# Tuning an antibody against a dienelactone hydrolase family protein

The antibody Fv covered a charged patch on a dienelactone hydrolase family protein from Bacillaceae. Its light chain lay mainly against a helix, while its heavy chain reached across a neighboring loop.

Target sequence: MMKNHNMAIVLVHEIYGVNEHMKYMKEILSKLGIDIICPNLLHKEIPYSYSEEEFAYENFTQNVGFEKGVQQINQVIAELKQQYRRVGVIGFSIGATIAWLCGENKICDFVIGCYGSRIRDFERMSYSYVH

Starting antibody: VH: EVKLQQSGAELARPGTSVKLSCKASGYTYTSAYFQWIKQRPGQGLEWIGAVSPYDGDTRFSQKFKGKATLTADKSSSTAYMQLSSLSSEDSAVYFCARTRYDITVSDGDFLEYWGQGTSVTVSA VL: DIVMTQSQKFMSTSIGDRVSITCKASQNVYLFLAWYQQKPGQSPKLLIYSASNRYTGVPDRFIGSESGTDFTLTISNMQSEDLADYFCQQSFSSLRAFGAGTKLELK

Co-folded model of the target and the binder:
Amino acid sequence: MMKNHNMAIVLVHEIYGVNEHMKYMKEILSKLGIDIICPNLLHKEIPYSYSEEEFAYENFTQNVGFEKGVQQINQVIAELKQQYRRVGVIGFSIGATIAWLCGENKICDFVIGCYGSRIRDFERMSYSYVH
Amino acid sequence: EVKLQQSGAELARPGTSVKLSCKASGYTYTSAYFQWIKQRPGQGLEWIGAVSPYDGDTRFSQKFKGKATLTADKSSSTAYMQLSSLSSEDSAVYFCARTRYDITVSDGDFLEYWGQGTSVTVSA
Amino acid sequence: DIVMTQSQKFMSTSIGDRVSITCKASQNVYLFLAWYQQKPGQSPKLLIYSASNRYTGVPDRFIGSESGTDFTLTISNMQSEDLADYFCQQSFSSLRAFGAGTKLELK
């Protein structure tokens, strides 16, 4: 399969980690011929379930945080800018905040914030563009 | 090089328990779960569950809830599986396995590393 | 739990043949599917990840493909060293699951 070196997108997951919602988003965007990367900011192979919301939130605030999250995502963006003509970031809920903060550095080409976490609710998501 | 070294064969009587171990070496990323897989003679692979060495989180297939207990010791890079109330149906080879997980994992959900397996025989 | 079905427990084949092993998921697992090869007395080995990507060192004759919830492992020039058990596994769900396996045998 030939890589599309024109564009890459970084997905920034919710407090739950790289769950089925993120895996679904990766698939639908990949069908557009765009290379998709979803860094695991939790370092947790099996994500929190939605019923574990309080644990996920506490883990995020105590062990991840916006500063470390932004630093990690910015490092990924910088590496991708060496390989791709355009690099965007799409963040979901709390990941949207990280995406917005990454946009302040202006090293990525666009930022989209999405609010709506259900796997089939993409059309109902609200989003903002920064560049 | 990554290596998963499993404990030796076990012979047990019905109704007792056994505790198996899986020690990782050469593995530089600690966020991947130790996953456990059962294989009865001449049969296929059955996923038992997984345990995180980072925070102790466990997941179990429905079939193995109450049969298996999973723990991990981060300092020794070792995971343990205890099988309780043993019966002849628990006679099998048990594998541990891990993915190559890191912060950029999009394609790392697949079991790259496997232990050599531990045989458990339950007989009266 | 997601059920992975390999309907053929045994398949007979000849050296040089094109062989296709199938696996069906009980629900959509997208591209989160892997194929493993296991020879007698050995641990399973990863062959294909993400439905169609060959793992390092896997010969080009091993081809993974998908259509919806149906997944296929094709061997396009079967060799004697390919006689083994083959298992599919989904990793879309937090609860992983394997197929029951397909044993490839000589005619």
């Amino acid at each position: 399969m030939m890589k599309n070196h024109n564009m890459a997108i970084v997905l920034v997951h919710e407090i739950y980690g790289v769950n089925e919602h993120m895996k679904y988003m990766k698939e639908i965007l990949s069908k557009l011929g765009i290379d998709i990367i979803c860094p695991n900011l939790l370092h947790k192979e099996i994500p929190y379930s939605y019923s574990e919301e309080e644990f996920a939130y506490e883990n995020f605030t105590q062990n991840v945080g916006f500063e470390k999250g932004v630093q990690q995502i910015n490092q990924v963006i910088a590496e991708l800018k060496q390989q791709y003509r355009r690099v965007g970031v799409i963040g979901f809920s709390i990941g949207a905040t990280i995406a917005w903060l990454c946009g302040e550095n202006k090293i990525c080409d666009f930022v989209i914030g999405c609010y709506g976490s259900r796997i089939r609710d993409f059309e109902r998501m609200s989003y903002s563009y920064v560049h | 090089e990554v290596k998963l070294q499993q404990s030796g064969a076990e012979l047990a009587r019905p109704g007792t328990s056994v505790k198996l171990s899986c020690k990782a070496s050469g593995y530089t990323y600690t966020s991947a779960y130790f996953q456990w897989i059962k294989q009865r003679p001449g049969q296929g692979l059955e996923w038992i569950g997984a345990v995180s060495p980072y925070d102790g989180d466990t997941r179990f297939s429905q079939k193995f809830k109450g049969k298996a207990t999973l723990t991990a010791d981060k300092s020794s890079s070792t995971a343990y599986m205890q099988l309780s109330s043993l019966s002849s149906e628990d006679s099998a080879v048990y594998f541990c396995a891990r993915t190559r997980y890191d912060i950029t994992v999009s394609d790392g959900d697949f079991l790259e590393y496997w232990g050599q397996g531990t045989s458990v025989t339950v007989s009266a | 739990d997601i059920v992975m079905t390999q309907s053929q427990k045994f398949m007979s084949t000849s050296i040089g043949d094109r062989v296709s092993i199938t696996c069906k998921a009980s629900q959509n697992v997208y591209l989160f599917l892997a194929w493993y090869q296991q020879k007698p007395g050995q641990s399973p080995k990863l062959l294909i990840y993400s439905a169609s990507n060959r793992y390092t060192g896997v010969p080009d004759r091993f081809i993974g493909s998908e259509s919806g919830t149906d997944f296929t492992l094709t061997i396009s020039n079967m060799q004697s060293e390919d006689l083994a058990d083959y298992f599919c596994q989904q990793s879309f769900s937090s609860l992983r699951a394997f197929g029951a396996g397909t044993k490839l045998e000589l005619k």

All structures here were computer models, and the binding outcomes were predicted from them rather than measured. Numbering runs sequentially along each chain, not by an antibody convention. Each design was built on, and compared with, the template, meaning the best design up to that point.

## CDR-H3 and CDR-L1 around the Lys23 helix

The first design changed heavy-chain serine 106 to tryptophan, light-chain leucine 31 to histidine and light-chain phenylalanine 32 to aspartate. Ser106 had rested against target Lys26, Leu31 had grazed Glu27, and Phe32 had lain on Lys23. It scored below the template and was dropped. Trp106 added contact with target Val18 and Lys23, His31 hydrogen-bonded to Glu27, and Asp32 paired with Lys23, while light-chain Arg96 lost its salt bridge to target Glu45. The new polar bonds may not have repaid the cost of shedding water.

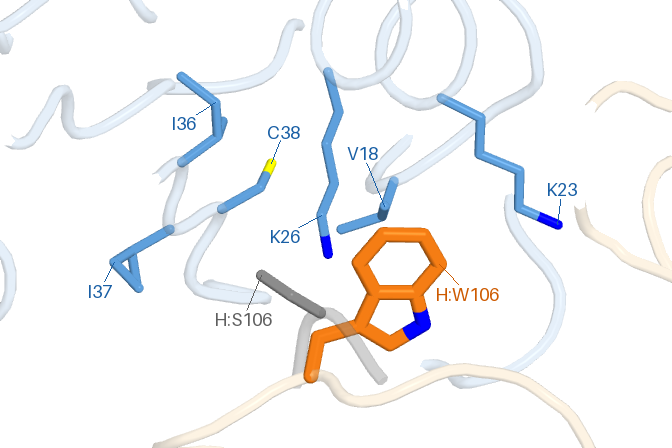
Heavy-chain serine 106 to tryptophan near target Val18, Lys23 and Lys26, with the old side chain gray, the new one orange and target residues blue. Dashes in these pictures mark polar contacts in a single prediction; the discussion ignores those that don't recur across predictions.

Next came heavy-chain isoleucine 103 to threonine, heavy-chain serine 106 to histidine and light-chain tyrosine 30 to glutamine. On the target, Ile103 had touched Pro39, His43 and Gln72, Ser106 had met Lys26, and Tyr30 had covered Tyr24 and Glu27. The combination was predicted to diminish binding. Thr103 kept His43 and a backbone bond to Asn40 but let go of Pro39 and Gln72. His106 moved to Val18, and Gln30 retained the tyrosine's partners. Reduced nonpolar packing was one plausible cause.

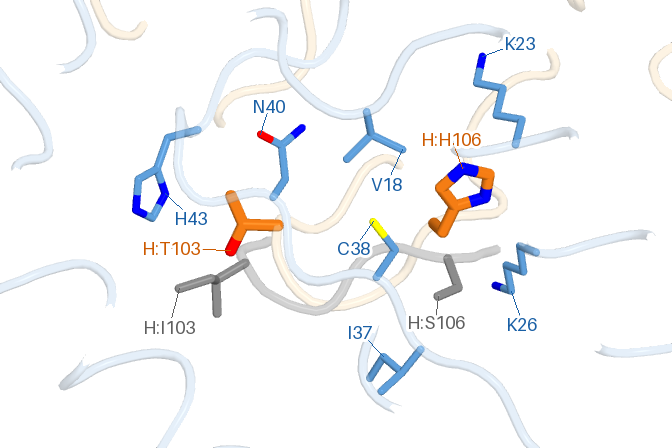
Heavy-chain isoleucine 103 to threonine and serine 106 to histidine, with target Val18, Lys26, Asn40 and His43.

Changing only heavy-chain serine 106 to tyrosine put a ring where the serine had touched target Lys26. This scored level with the template and was not kept. Tyr106 settled against target Val18, Lys23 and Cys38, while heavy-chain Tyr101 came off Glu45. The site apparently had room for a ring without rewarding it.

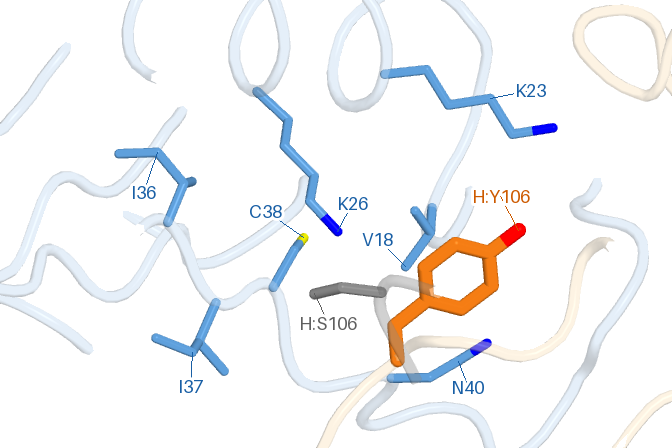
Heavy-chain serine 106 to tyrosine beside target Val18, Lys23 and Cys38.

## CDR-H1 and CDR-H2 along the Lys44 loop

Another design changed heavy-chain tyrosine 33 to phenylalanine. Tyr33 had nestled against target Glu45 and Ile46, hydrogen-bonding to Lys44 and the Ile46 backbone, with its own backbone bonded to Glu45. The replacement was predicted to be very harmful, and no reliable complex emerged. Because phenylalanine lacks only the hydroxyl, that group's hydrogen bonds probably anchored the antibody on this loop.

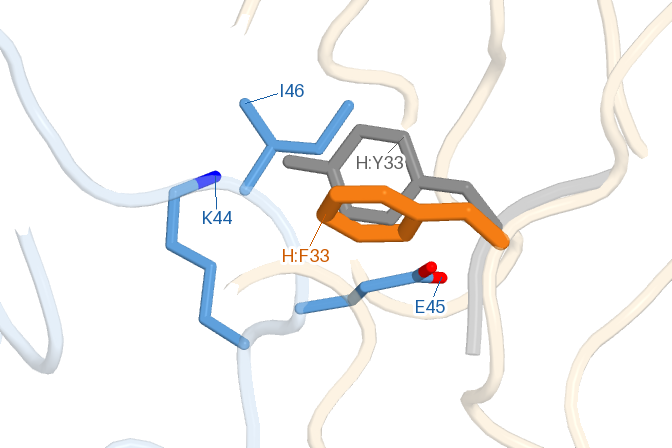
Heavy-chain tyrosine 33 to phenylalanine, laid onto the template's pose, with target Lys44, Glu45 and Ile46.

Then came heavy-chain arginine 59 to proline. The arginine had touched target Ile46, bonded to the Pro47 backbone and paired with Glu52, but also sat near the positive Lys44. The change was predicted to be harmless but no gain, so the template stayed. Pro59 kept only the Ile46 contact. Relief from repulsion may have offset the lost bonds.

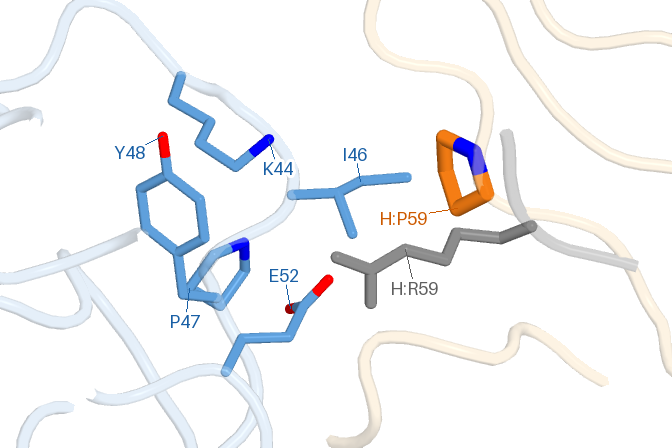
Heavy-chain arginine 59 to proline near target Lys44, Ile46, Pro47 and Glu52.

A further design combined heavy-chain tyrosine 33 to phenylalanine with light-chain phenylalanine 32 to valine and serine 94 to leucine. Tyr33 had gripped the target loop, Phe32 had covered Lys23, and Ser94 had skimmed Glu20, Ile46 and Pro47. It scored far below the template, without a trustworthy binding mode. Losing the Tyr33 hydroxyl had done as much alone, so little could be learned about the light-chain replacements.

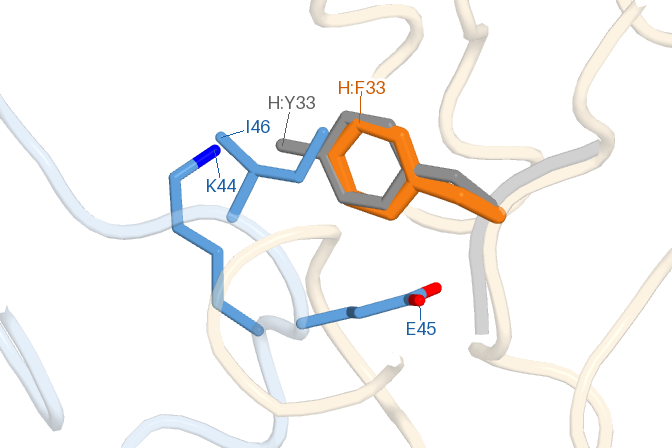
Heavy-chain tyrosine 33 to phenylalanine, overlaid on the template's pose beside target Lys44, Glu45 and Ile46.

Changing heavy-chain tyrosine 54 to phenylalanine altered a residue that had only brushed target Asn63. It was expected neither to help nor to hurt and was left behind. Phe54 made no consistent target contact, suggesting that this peripheral hydroxyl had contributed little.

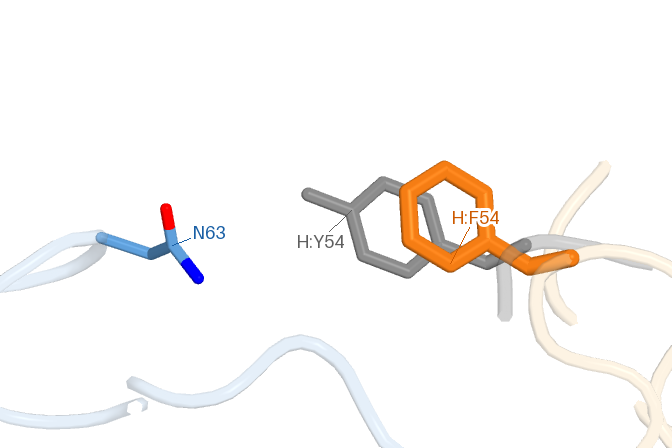
Heavy-chain tyrosine 54 to phenylalanine near target Asn63.

## The Glu27 edge and the residues around Glu45

The next design changed light-chain leucine 31 to tyrosine, where the leucine had scarcely reached target Glu27. This was predicted to boost binding, and it became the template. Tyr31 lay against Glu27, its longer, flat side chain probably covering helix surface that leucine had left exposed. The gain came even though light-chain Arg96 lost its salt bridge to target Glu45.

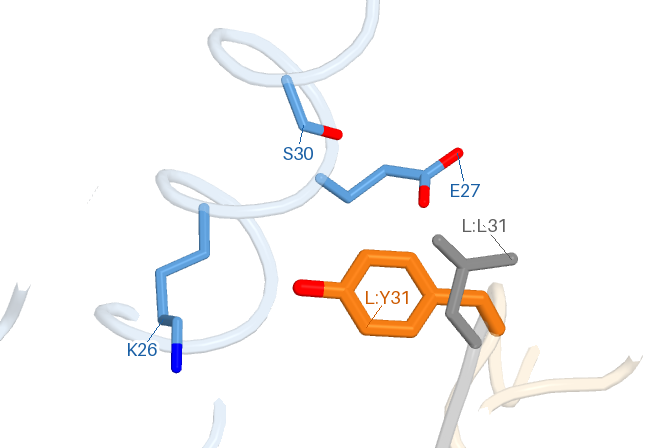
Light-chain leucine 31 to tyrosine beside target Lys26, Glu27 and Ser30.

Three heavy-chain replacements followed: serine 31 to glycine, threonine 99 to isoleucine and serine 106 to tyrosine. In this template, Ser31 had grazed target His43, Thr99 had hydrogen-bonded to Glu45, and the Ser106 backbone had bonded to Lys26. The design scored above the template, and all three were carried forward.

Gly31 formed a backbone-to-backbone bond with target Glu45, Ile99 pressed against that glutamate, and Tyr106 kept the Lys26 bond while reaching Ile36. Heavy-chain Gln35 and light-chain Arg96 also regained their bonds to Glu45. Glycine's flexibility may have allowed a closer fit around the glutamate, though no replacement could be credited individually.

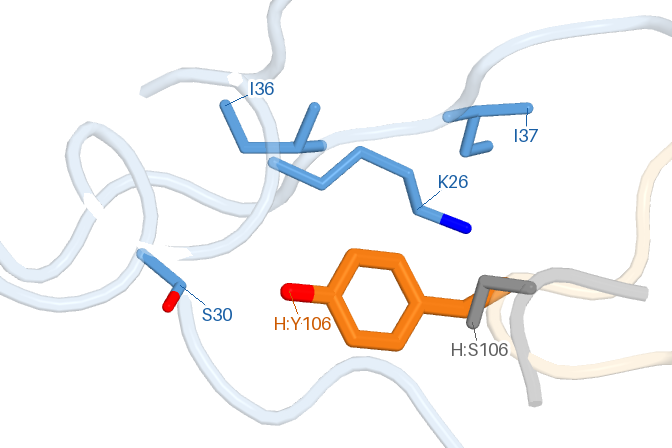
Heavy-chain serine 106 to tyrosine with target Lys26, Ser30, Ile36 and Ile37.

Another design changed heavy-chain tyrosine 33 to leucine, heavy-chain threonine 104 to methionine and light-chain tyrosine 30 to arginine. Tyr33 had held target Lys44, Glu45 and Ile46, Thr104 had brushed Ile37, Val76 and Glu79, and Tyr30 had rested on Tyr24 and Glu27. It was expected to hurt badly, and its placement was uncertain. Leucine offered neither ring nor hydroxyl, a likely cause, although the other replacements may have contributed.

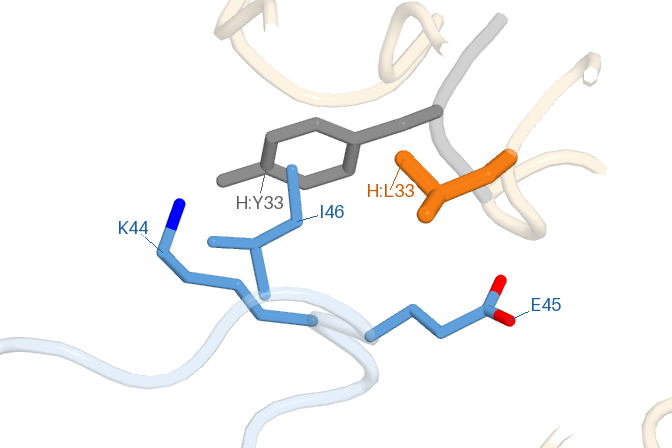
Heavy-chain tyrosine 33 to leucine with target Lys44, Glu45 and Ile46.

Heavy-chain threonine 30 to asparagine and tyrosine 33 to arginine were then joined by light-chain serine 94 to aspartate. Thr30 had lightly touched target His43, Tyr33 had bonded to Lys44 and Glu45, and Ser94 had leaned on Ile46. The set was predicted to diminish binding sharply and gave no dependable pose. Arginine might seem suited to Glu45, but it probably could not mimic the tyrosine and would have brought positive charge near Lys44.

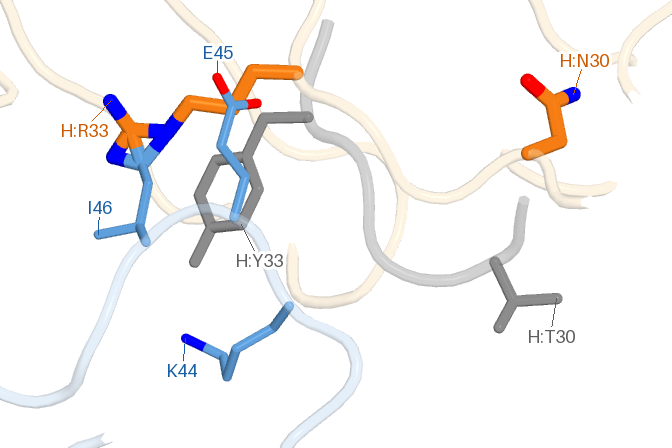
Heavy-chain tyrosine 33 to arginine and threonine 30 to asparagine, with target Lys44, Glu45 and Ile46.

## The contacts with Lys44 and Lys23

The following design changed heavy-chain aspartate 57 to arginine, light-chain tyrosine 30 to histidine and light-chain phenylalanine 92 to histidine. Asp57 had paired with target Lys44 near Glu52, Tyr30 had covered Tyr24 and Glu27, and Phe92 had lain across Glu20 and Lys23. It scored far below the template, and no convincing complex was modeled. Reversing the charge facing Lys44 was a natural suspect, but the smaller, more polar rings could also have weakened packing on the helix.

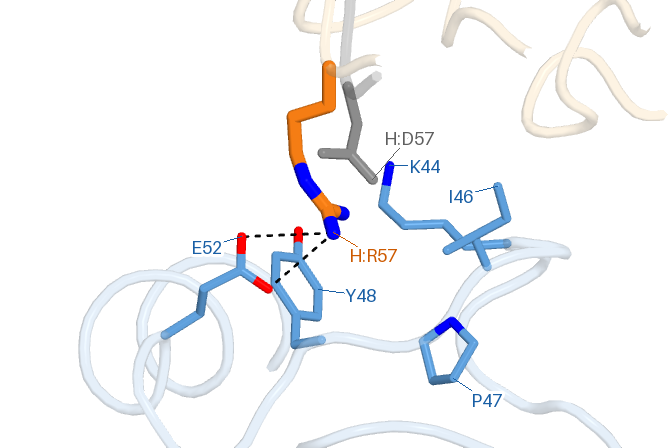
Heavy-chain aspartate 57 to arginine near target Lys44, Ile46 and Glu52.

Next, heavy-chain isoleucine 99 to proline accompanied light-chain phenylalanine 32 to tyrosine and arginine 96 to lysine. Ile99 had touched target Glu45, Phe32 had rested on Lys23, and Arg96 had formed a salt bridge with Glu45. Together they were predicted to be strongly harmful. Pro99 still touched Glu45 and Tyr32 added a bond to the Lys23 backbone, but Lys96 lost the bridge and sat near Lys23. That repulsion, or proline straining the base of CDR-H3, could have been responsible.

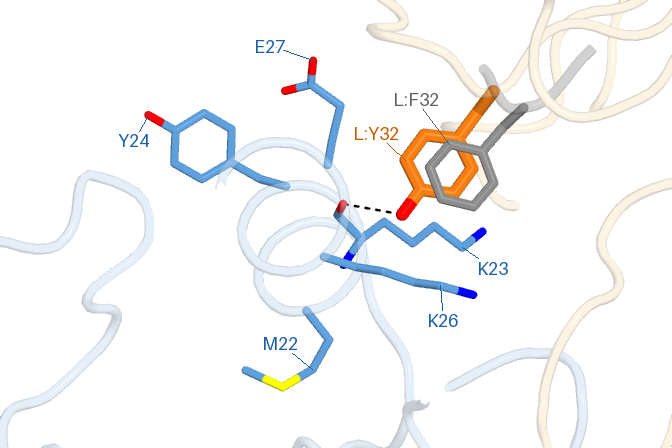
Light-chain phenylalanine 32 to tyrosine beside target Lys23, Tyr24 and Glu27.

Another design changed heavy-chain tyrosine 29 to phenylalanine, light-chain serine 94 to arginine and light-chain arginine 96 to isoleucine. Tyr29 had skimmed target His43, Lys44 and Glu45, Ser94 had met Ile46, and Arg96 had paired with Glu45. This was expected to hurt, and the template remained. Phe29 touched His43, Arg94 reached Pro47 and Ser49, and Ile96 found no stable partner. Leaving Glu45 without its countercharge may have mattered, though an earlier design had improved while losing that bridge.

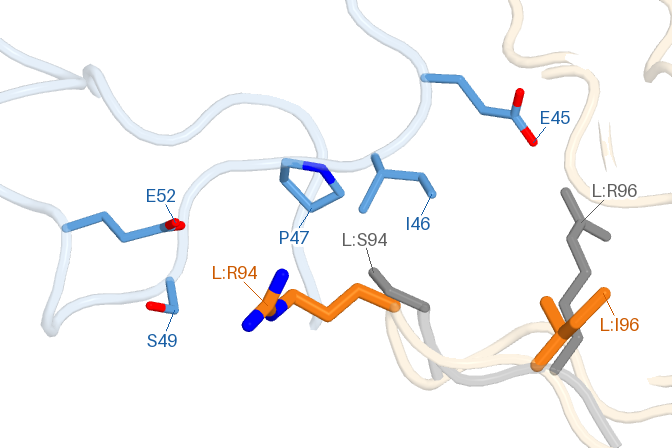
Light-chain serine 94 to arginine and arginine 96 to isoleucine, with target Glu45, Ile46, Pro47 and Ser49.

Changing light-chain phenylalanine 32 to isoleucine on its own altered the cover over target Lys23. It scored about even with the template and was not adopted. Ile32 still touched Lys23, so a nonpolar surface against the lysine's hydrocarbon stem seemed sufficient, aromatic or not.

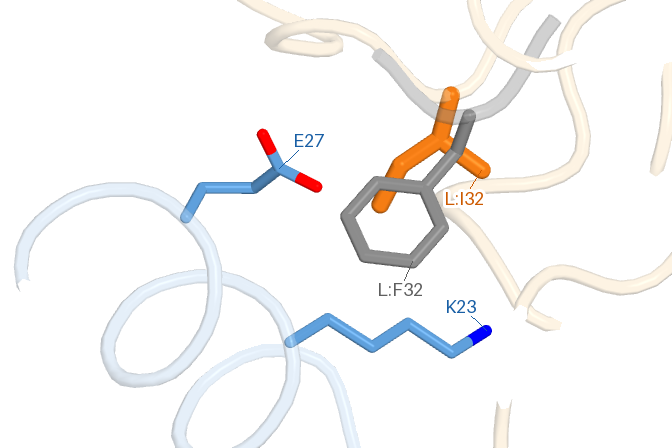
Light-chain phenylalanine 32 to isoleucine next to target Lys23 and Glu27.

## The CDR-H3 tip and CDR-L3

The next design changed heavy-chain isoleucine 103 to valine, heavy-chain glutamate 112 to alanine and light-chain serine 91 to threonine. Ile103 had rested on target Pro39, Glu112 had lacked a regular target contact, and the Ser91 backbone had bonded to Lys23. The trio was predicted to be helpful and became the template. Val103 touched both Pro39 and Val76, and neighboring heavy-chain Thr104 gained a hydrogen bond to target Glu79. Thr91 kept its backbone bond, and Ala112 still had no steady partner. The shorter valine may have seated the loop tip better, but its effect was not isolated.

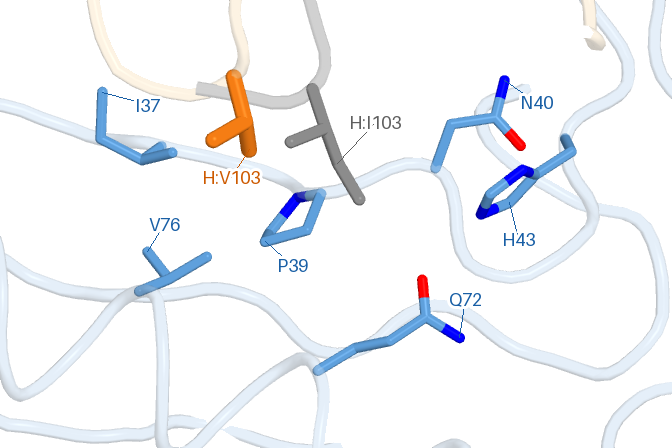
Heavy-chain isoleucine 103 to valine among target Pro39, His43, Gln72 and Val76.

Heavy-chain threonine 30 to serine and aspartate 57 to glutamate were then combined with light-chain phenylalanine 92 to leucine. Thr30 had hydrogen-bonded to target His43, Asp57 had paired with Lys44, and Phe92 had covered Glu20 and Lys23. The design scored far below the template. Glu57 kept the salt bridge, but Ser30 lost His43 and Leu92 stopped packing on Lys23, retaining its backbone bond. The antibody shifted, breaking the bonds from heavy-chain Gly31 to target Glu45 and from heavy-chain Tyr33 to target Lys44 and Ile46. These conservative replacements probably disturbed the alignment on the loop.

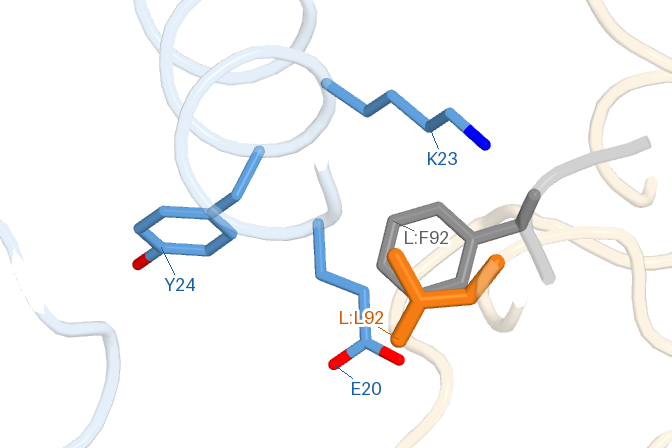
Light-chain phenylalanine 92 to leucine beside target Glu20, Lys23 and Tyr24.

## The whole interface

The best design overall scored far above the starting antibody and had a confidently modeled interface. It carried heavy-chain Gly31, Ile99, Val103, Tyr106 and Ala112, plus light-chain Tyr31 and Thr91.

Final antibody: VH: EVKLQQSGAELARPGTSVKLSCKASGYTYTGAYFQWIKQRPGQGLEWIGAVSPYDGDTRFSQKFKGKATLTADKSSSTAYMQLSSLSSEDSAVYFCARIRYDVTVYDGDFLAYWGQGTSVTVSA VL: DIVMTQSQKFMSTSIGDRVSITCKASQNVYYFLAWYQQKPGQSPKLLIYSASNRYTGVPDRFIGSESGTDFTLTISNMQSEDLADYFCQQTFSSLRAFGAGTKLELK

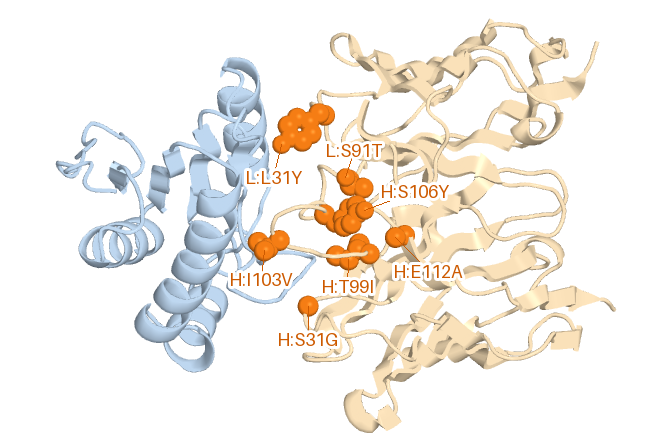
The final complex, with the target pale blue, the antibody pale orange and side chains that differ from the start as orange spheres.

On the target's Lys44 to Ile46 loop, the predictions most clearly favored heavy-chain Tyr33 with its hydroxyl intact. The best model surrounded target Glu45 with heavy-chain Gly31, Gln35 and Ile99 and light-chain Arg96, and met Lys44 with heavy-chain Asp55 and Asp57.

On the helix, they favored nonpolar cover for target Lys23 from light-chain positions 32 and 92, and light-chain tyrosines 30 and 31 over Glu27. Heavy-chain Asp109 and Asp107 supplied countercharges for target Lys23 and Lys26. A compact hydrophobic residue at heavy-chain 103 suited target Pro39 and Val76, with heavy-chain Thr104 bonding to Glu79.

Above all, the predictions argued against replacing heavy-chain Tyr33. More tentatively, since these changes came in groups, they disfavored altering heavy-chain Asp57 or light-chain Arg96, putting proline at heavy-chain 99, and trading the rings on the helix for more polar side chains.